Substitutions in a minibinder against the RPN6 PCI domain

The target was the PCI domain of the 26S proteasome regulatory subunit RPN6 from Saccharomyces cerevisiae: AFSYFFESFESYHNLTTHNSYEKACQVLKYMLLSKIMLNLIDDVKNILNAKYTKETYQSRGIDAMKAVAEAYNNRSLLDFNTALKQYEKELMGDELTRSHFNALYDTLLESNLCKIIEPFECVEISHISKIIGLDTQQVEGKLSQMILDKIFYGVLDQGNGWLYVYETPN

The starting design was a 64-residue minibinder: GLPAIFRSIFGFAGEEMVREVEENWDKLSKKQRKNIIDFLISVIKKEGPPDADEIIKELRKRFL

Here is the predicted structure of the unmutated complex.
């Protein structure tokens, strides 16, 4: 897998046209994004340290990818969001990558929320908010969306600021 | 098929990317599967051949 990347990359790199260089950068970005989606973070790190990557991808772009890959590997929503904001040009510059990095953030948020609520039958929204690092309105909104999408079964008690969690629907 | 389309877009790296999706499919959650398939479809729409609609339709039907 790794060697096939370099064969393709070398072919594009040896071309003298401007489109060939832009294509090589695009191939690298999309391949790294797909590997993050597949949770192949070690491969991402290996590619980012490779000589041909450094010759093609600007230093700041490499740092951006390292940051999101490390944040995703650590399941750190805070670090992931920080990386997306810090490297907005590099990660969010085109609509395709913007859409799919946002999808990764959403996946990470849902996973973290599910893990937080798993041991509870009833939990305070403020408790979840403190753990996840988002304000109570953001947490309530996402939990409501997850309930509507049937990611888990529950009821929000906005009056008391509680979430009731059920094992199954009726 | 799908490996050939991605090889035409990105060379051997494109073909390998598709094979890696296949090899890791069972390890992915439903949401992760949706994310990667949506990504592949997005790439085909942006960079793929003009007659790729049939492949996109098959991807959605088979994997989503």
């Amino acid at each position: 897998a790794f060697s096939y990347f370099f064969e393709s990359f070398e072919s594009y790199h040896n071309l003298t046209t401007h489109n060939s260089y832009e294509k090589a950068c695009q191939v690298l970005k999309y391949m790294l994004l797909s590997k993050i989606m597949l949770n192949l973070i070690d491969d991402v790190k290996n590619i980012l340290n490779a000589k041909y990557t450094k010759e093609t991808y600007q230093s700041r772009g490499i740092d951006a990818m390292k940051a999101v890959a490390e944040a995703y590997n650590n399941r750190s929503l805070l670090d992931f969001n920080t990386a997306l904001k810090q490297y907005e040009k590099e990660l969010m510059g085109d609509e395709l990558t913007r859409s799919h990095f946002n999808a990764l953030y959403d996946t990470l948020l849902e996973s973290n929320l599910c893990k937080i609520i798993e041991p509870f039958e009833c939990v305070e929204i403020s408790h979840i908010s403190k753990i996840i690092g988002l304000d109570t309105q953001q947490v309530e909104g996402k939990l409501s969306q997850m309930i509507l999408d049937k990611i888990f079964y529950g009821v929000l008690d906005q009056g008391n600021g509680w979430l009731y969690v059920y094992e199954t629907p009726n | 098929g799908l490996p050939a389309i991605f090889r035409s877009i990105f060379g051997f790296a494109g073909e390998e990317m598709v094979r890696e999706v296949e090899e890791n499919w069972d390890k992915l959650s439903k949401k992760q599967r949706k994310n990667i398939i949506d990504f592949l479809i997005s790439v085909i729409k942006k960079e793929g051949p003009p007659d790729a609609d049939e492949i996109i339709k098959e991807l959605r039907k088979r994997f989503l």

The site centred on a largely hydrophobic, helical surface formed by target Y30, L33, S34, M37, L38, L96 and H100. Binder helix 3 lay across it, helix 2 reached target K35 and L40, and helix 1 met the target's N-terminal segment. All binding outcomes, like the structures behind them, were computed rather than measured. Each mutant was made from the baseline, the best design up to that point, and "position" always refers to the binder.

1. With F to V at position 10, predicted affinity fell sharply. The phenylalanine had rested against target V27 and Y30, with a backbone hydrogen bond to S8. Valine met target F9, E10 and V27 in a shifted pose, and binder K31 and N35 lost contact with target T107. A short, β-branched side chain may have been unable to hold the original arrangement. F10 was retained.

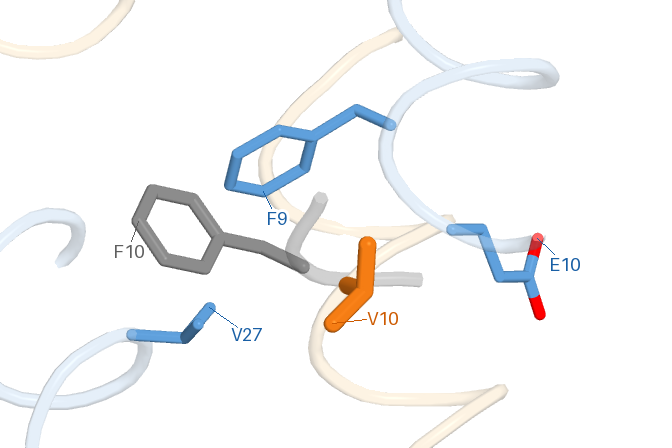
F to V at position 10, with the old binder laid onto the new pose, the old side chain gray, the new one orange and target F9, E10 and V27 blue. Here and below, any dashes link polar atoms that lie close in one sampled model; only those that persist from model to model count as bonds in the text.

2. There was reason to expect that E to M at position 47 made binding weaker. Glutamate had formed a salt bridge with target K23 and a hydrogen bond to Q26, whereas methionine lay against target K23, V27 and Y30. This edge of the site may have suited a polar side chain better than a hydrophobic one, and E47 stayed.

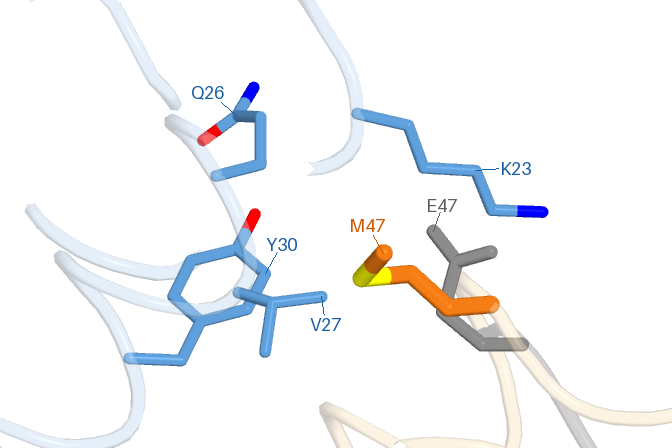
E to M at position 47, with target K23, Q26, V27 and Y30.

3. The mutant with V to L at position 43 performed slightly better than the baseline in the prediction. Valine had touched target Y30, while the longer leucine reached both Y30 and L96, probably filling the hydrophobic space between them more completely. Elsewhere, binder E16 gained a salt bridge with target K35, and binder E47 lost its hydrogen bond to target Q26. This mutant became the baseline.

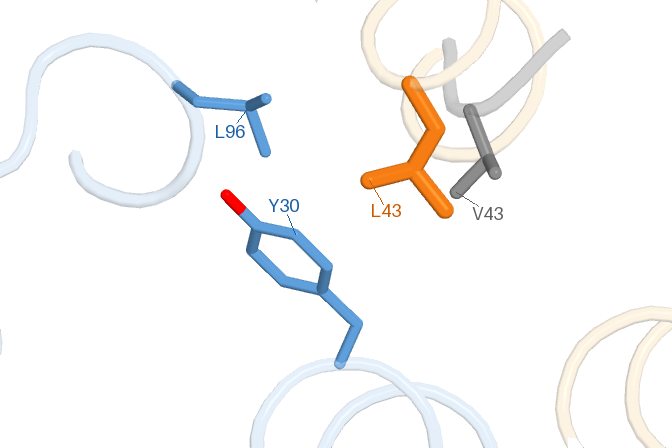
V to L at position 43, with target Y30 and L96.

4. V to I at position 21 made predicted binding weaker. Both residues contacted target L38, so the local contacts did not explain the loss. The extra methyl group may have nudged helix 2, since binder E16 lost its salt bridge with target K35 and binder M17 left target M31. Valine was kept.

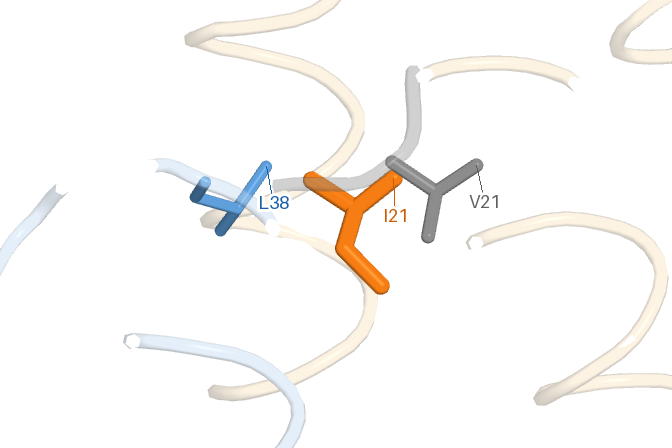
V to I at position 21, beside target L38.

5. Against the baseline, F to V at position 12 roughly tied on predicted affinity. Phenylalanine had touched target S8, and valine touched both Y4 and S8. The aromatic ring therefore seemed dispensable here, but the baseline was unchanged.

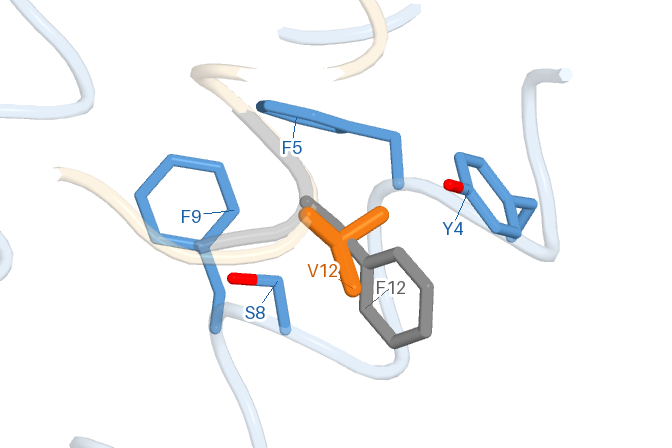
F to V at position 12, with target Y4, F5, S8 and F9.

6. With N to Y at position 35, affinity was predicted to decrease greatly. Asparagine had only grazed target M37, H100 and A103. Tyrosine pressed against all three and S99, and hydrogen-bonded to target H100. However, binder M17, V21 and K31 lost contacts with target S34, L38 and E110, respectively, suggesting that the ring was accommodated at the expense of the wider interface. The mutant was dropped.

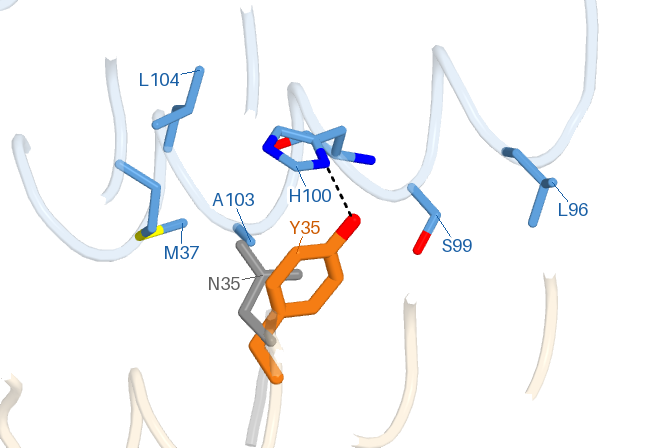
N to Y at position 35, with target M37, S99, H100 and A103.

7. Four substitutions, F to Y at position 12, E to K at position 20, N to M at position 35 and F to H at position 39, together gave reason to expect weaker binding. Tyrosine added a contact with target F5, and methionine settled against target M37, A103 and L104. Lysine gave up the salt bridge with target K35, while histidine hydrogen-bonded to the backbone of target Y30 but lost L96. The charge reversal and the more polar ring in the hydrophobic centre were both plausible causes, though neither was isolated. None of the four was kept.

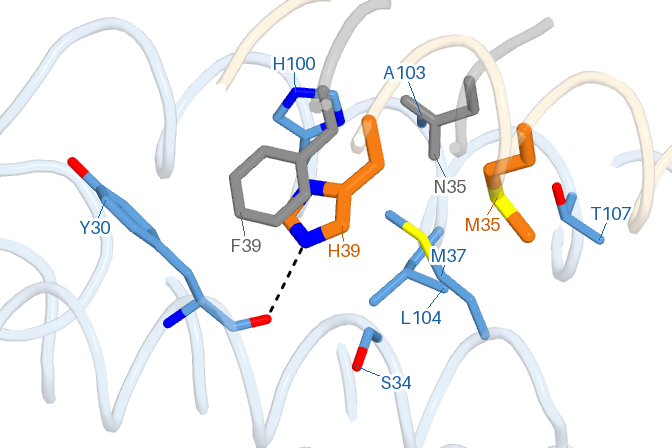
F to H at position 39 and N to M at position 35, with target Y30, S34, M37, H100, A103 and L104.

8. The mutant with R to Y at position 7, N to I at position 35, D to Q at position 38 and F to L at position 39 was predicted to perform far worse than the baseline. It could not be placed reliably on the target, so its contacts were unknown. Of the original residues, only F39 had been extensively engaged, touching target Y30, L33, S34, M37, L96 and H100. Loss of that ring was a reasonable but unproven explanation, and the baseline stood.

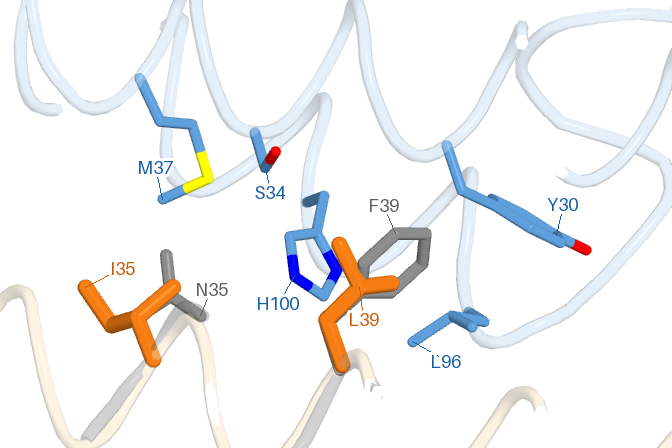
F to L at position 39 and N to I at position 35, with the old binder laid onto the new pose near target Y30, M37, L96 and H100.

9. Combining P to L at position 3, A to S at position 4, A to G at position 13 and L to V at position 43 made modelled binding little different. Positions 3 and 4 had no lasting target contact before or after. Glycine exchanged alanine's contact with target M31 for a hydrogen bond between its backbone and that of target Y4, while valine only brushed target Y30 and L96. New backbone hydrogen bonds from helix 1 may have offset the looser packing. The mutant was not adopted.

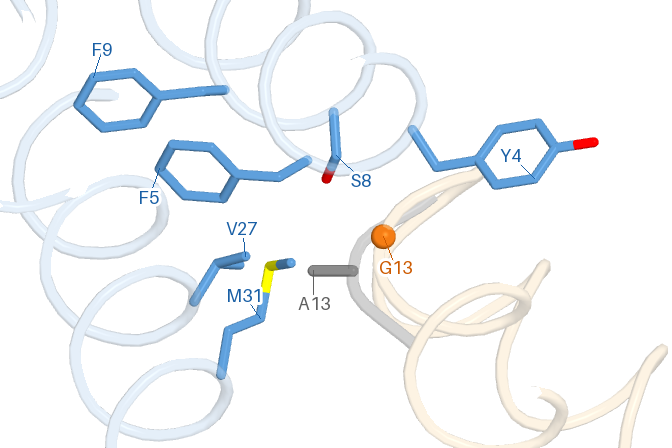
A to G at position 13, with target Y4, F5, S8 and M31.

10. Against the baseline, the mutant with P to R at position 3, F to P at position 12, V to M at position 18 and E to D at position 20 won on predicted affinity. Proline touched target Y4 and E7 as well as S8, and may have stabilized the beginning of helix 2. Aspartate preserved the salt bridge with target K35 and the contact with L40, still near the like-charged D43. Positions 3 and 18 remained without consistent contacts, and binder I36 gained target L38. No single substitution could be credited, and all four entered the baseline.

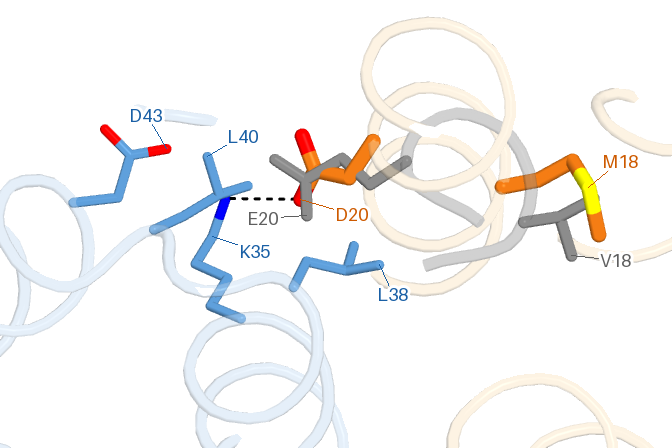
E to D at position 20 and V to M at position 18, with target K35, L38, L40 and D43.

11. With L to V at position 28, affinity was expected to stay about where it was. Either side chain in this binder loop reached target L38, so a smaller aliphatic group apparently sufficed. The baseline kept leucine.

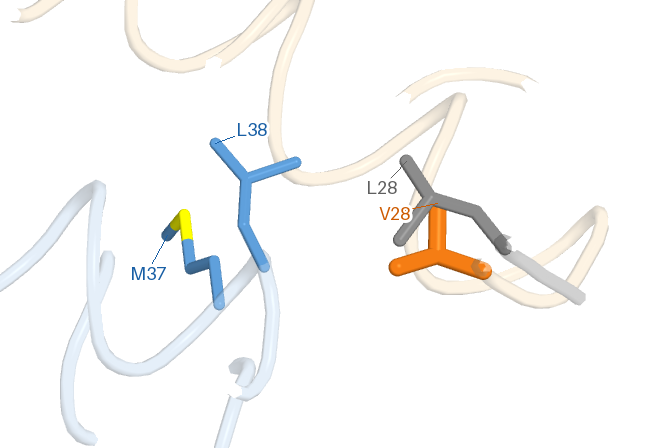
L to V at position 28, with target M37 and L38.

12. There was reason to expect that M to I at position 17, R to M at position 19, L to W at position 28 and K to Q at position 31 jointly made binding much weaker. Isoleucine retained target M31 and S34, methionine lost target Y4, and tryptophan added a hydrogen bond to the backbone of target L38. Glutamine still touched target T107 but lacked lysine's salt bridges with D106 and E110. Removing the charge facing this acidic pair seemed the likeliest cause, although it was not tested alone. The mutant was discarded.

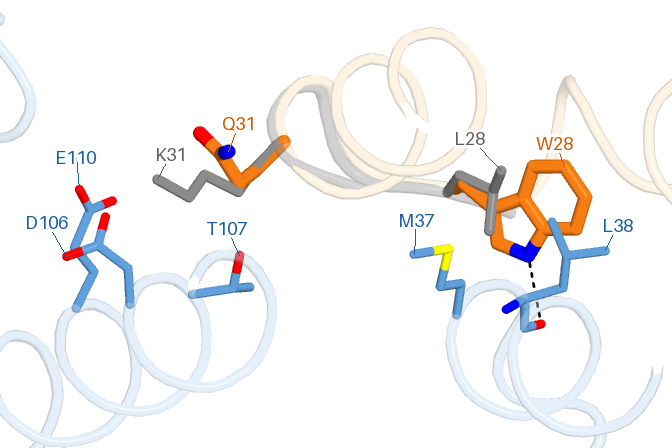
K to Q at position 31 and L to W at position 28, with target L38, D106, T107 and E110.

13. The mutant with F to L at position 10 performed on par with the baseline in the prediction. In this background phenylalanine only skimmed target S8 and V27, and leucine lay just as lightly on target Y12 and V27. Leucine, being longer and more favorable to helices, may have been a better replacement than valine, or the position may have come to matter less. F10 remained.

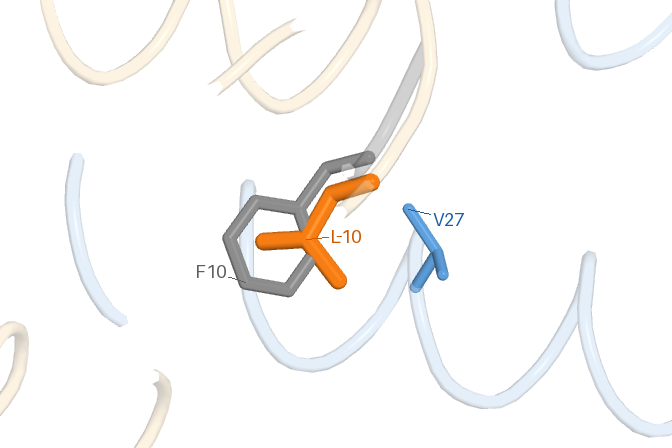
F to L at position 10, beside target V27.

14. R to W at position 19 made computed binding essentially no different. Arginine had leaned on target Y4, which tryptophan scarcely reached. That peripheral contact probably contributed little, and arginine was retained.

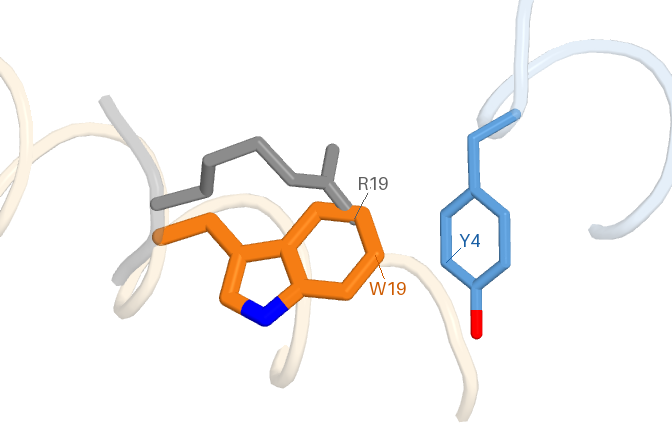
R to W at position 19, beside target Y4.

15. Against the baseline, the mutant with P to L at position 12, A to S at position 13, I to S at position 36 and K to H at position 46 lost on predicted affinity. Leucine gave up most of proline's contacts, and serine at position 13 kept target M31 but not F5. Serine at position 36 preserved little of isoleucine's packing against target S34, M37 and L38. Histidine touched target F5 and L96 but lacked lysine's hydrogen bond to Y30 and salt bridge with D94. The pose shifted, perhaps because hydrophobic bulk had left the centre, although the effects could not be separated. The baseline was unchanged.

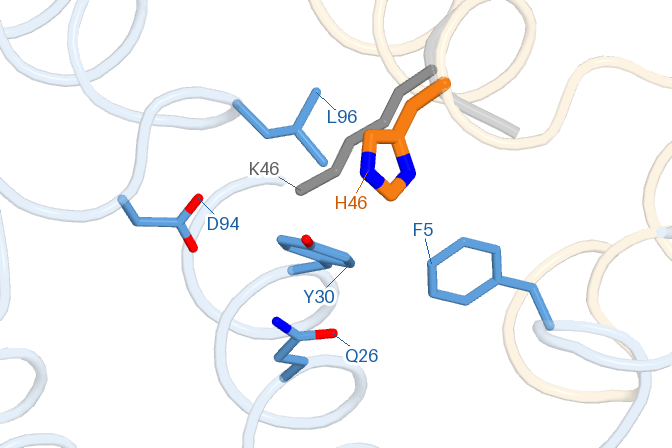
K to H at position 46, with target F5, Y30, D94 and L96.

16. With Q to E at position 32, affinity was predicted to increase slightly. Glutamine had made only glancing contact with target M37 and N39. Glutamate, similar in size but negatively charged, formed a hydrogen bond to target N39 and a salt bridge with R75. Pairing with these loop residues probably supplied the small gain, and the mutant became the baseline.

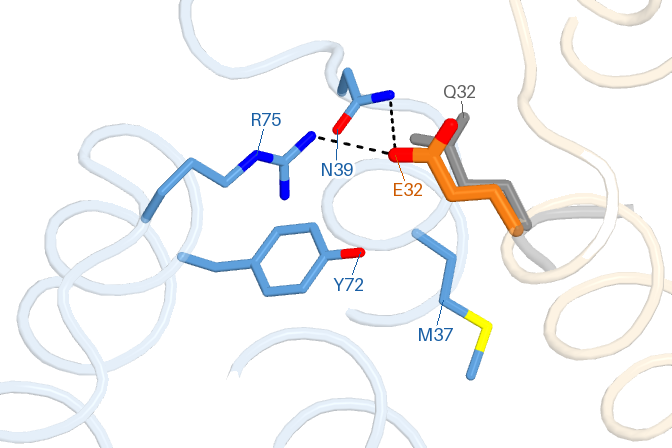
Q to E at position 32, with target M37, N39, Y72 and R75.

17. Together, E to Q at position 32, S to E at position 42, L to V at position 43 and E to L at position 47 gave reason to expect slightly weaker binding. Glutamine lost the links to target N39 and R75. Position 42 kept its hydrogen bond to target H100, and valine still touched target Y30 and L96. Leucine met target K23, Q26 and Y30, where glutamate had by then had no regular partner. The decline was consistent with undoing two small gains, at positions 32 and 43, but could not be assigned to either. The mutant was set aside.

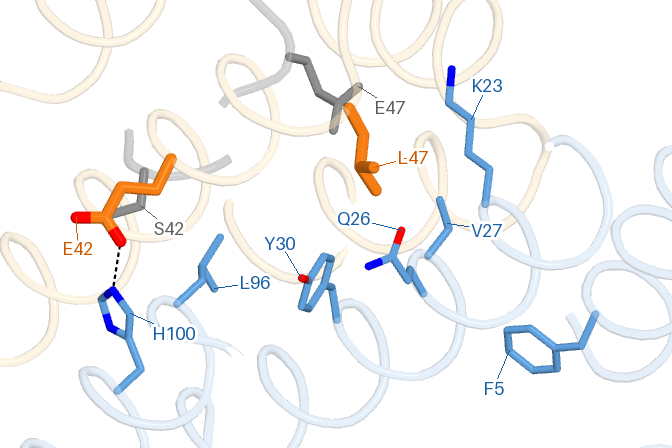
E to L at position 47 and S to E at position 42, with target K23, Q26, Y30, L96 and H100.

18. The mutant with A to T at position 13 was predicted to perform about as well as the baseline. Alanine had hardly reached target V27 and M31, whereas threonine contacted both and hydrogen-bonded to target S8. Losses elsewhere, including the contact of binder E16 with target M31, may have cancelled any benefit. Alanine stayed.

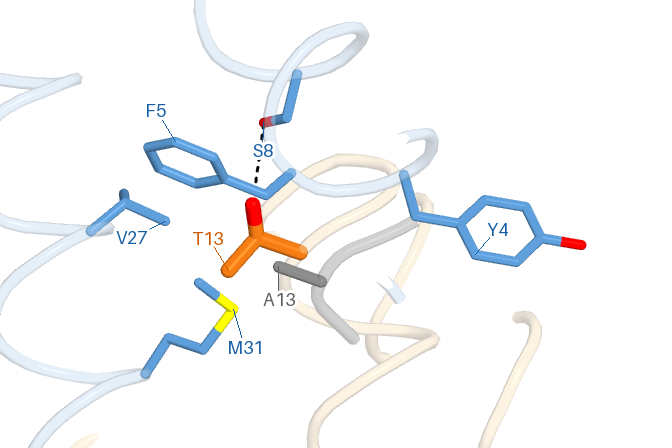
A to T at position 13, with target S8, V27 and M31.

19. D to W at position 20 made predicted binding far weaker. Aspartate had paired with target K35 and rested on L40, but the mutant yielded no trustworthy pose from which to read contacts. Tryptophan removed the negative charge and added considerable bulk, either of which could have disrupted the interface. Aspartate was retained.

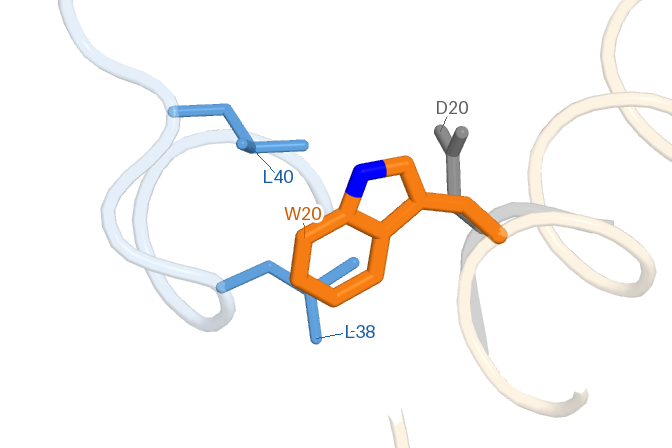
D to W at position 20, with the old binder laid onto the new pose near target L38 and L40.

The best design was mutant 16, which had a confidently modelled interface and was predicted to bind far better than the starting design. It carried R3, P12, M18, D20, E32 and L43: GLRAIFRSIFGPAGEEMMRDVEENWDKLSKKERKNIIDFLISLIKKEGPPDADEIIKELRKRFL

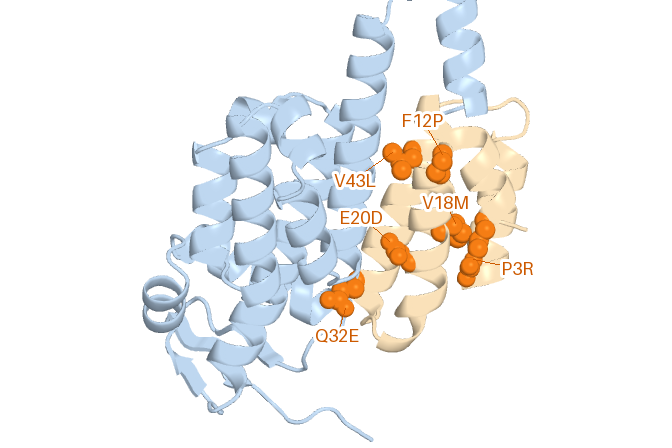
The final complex, with the target pale blue, the binder pale orange and the side chains that differ from the start as orange spheres.

Overall, the predictions favored a hydrophobic centre on binder helix 3, with phenylalanine at position 39 among target Y30, M37, L96 and H100, isoleucine at position 36, and leucine at position 43 spanning target Y30 and L96. The case for positions 36 and 39 rested on contacts and combined substitutions. Binder M17 extended this surface to target M31, while valine at position 21 and leucine or valine at position 28 covered target L38.

Around that centre, the favored designs matched the target's charges, with acids at positions 16 and 20 facing target K35, glutamate at position 32 facing target R75, and lysines at positions 31 and 46 facing target D106 and E110, and target D94, respectively. Positions 12, 13 and 19 tolerated some variation. The predictions disfavored bulky aromatics at positions 20 and 35, valine at position 10, isoleucine at position 21 and methionine at position 47, even where the new side chain made additional contacts of its own.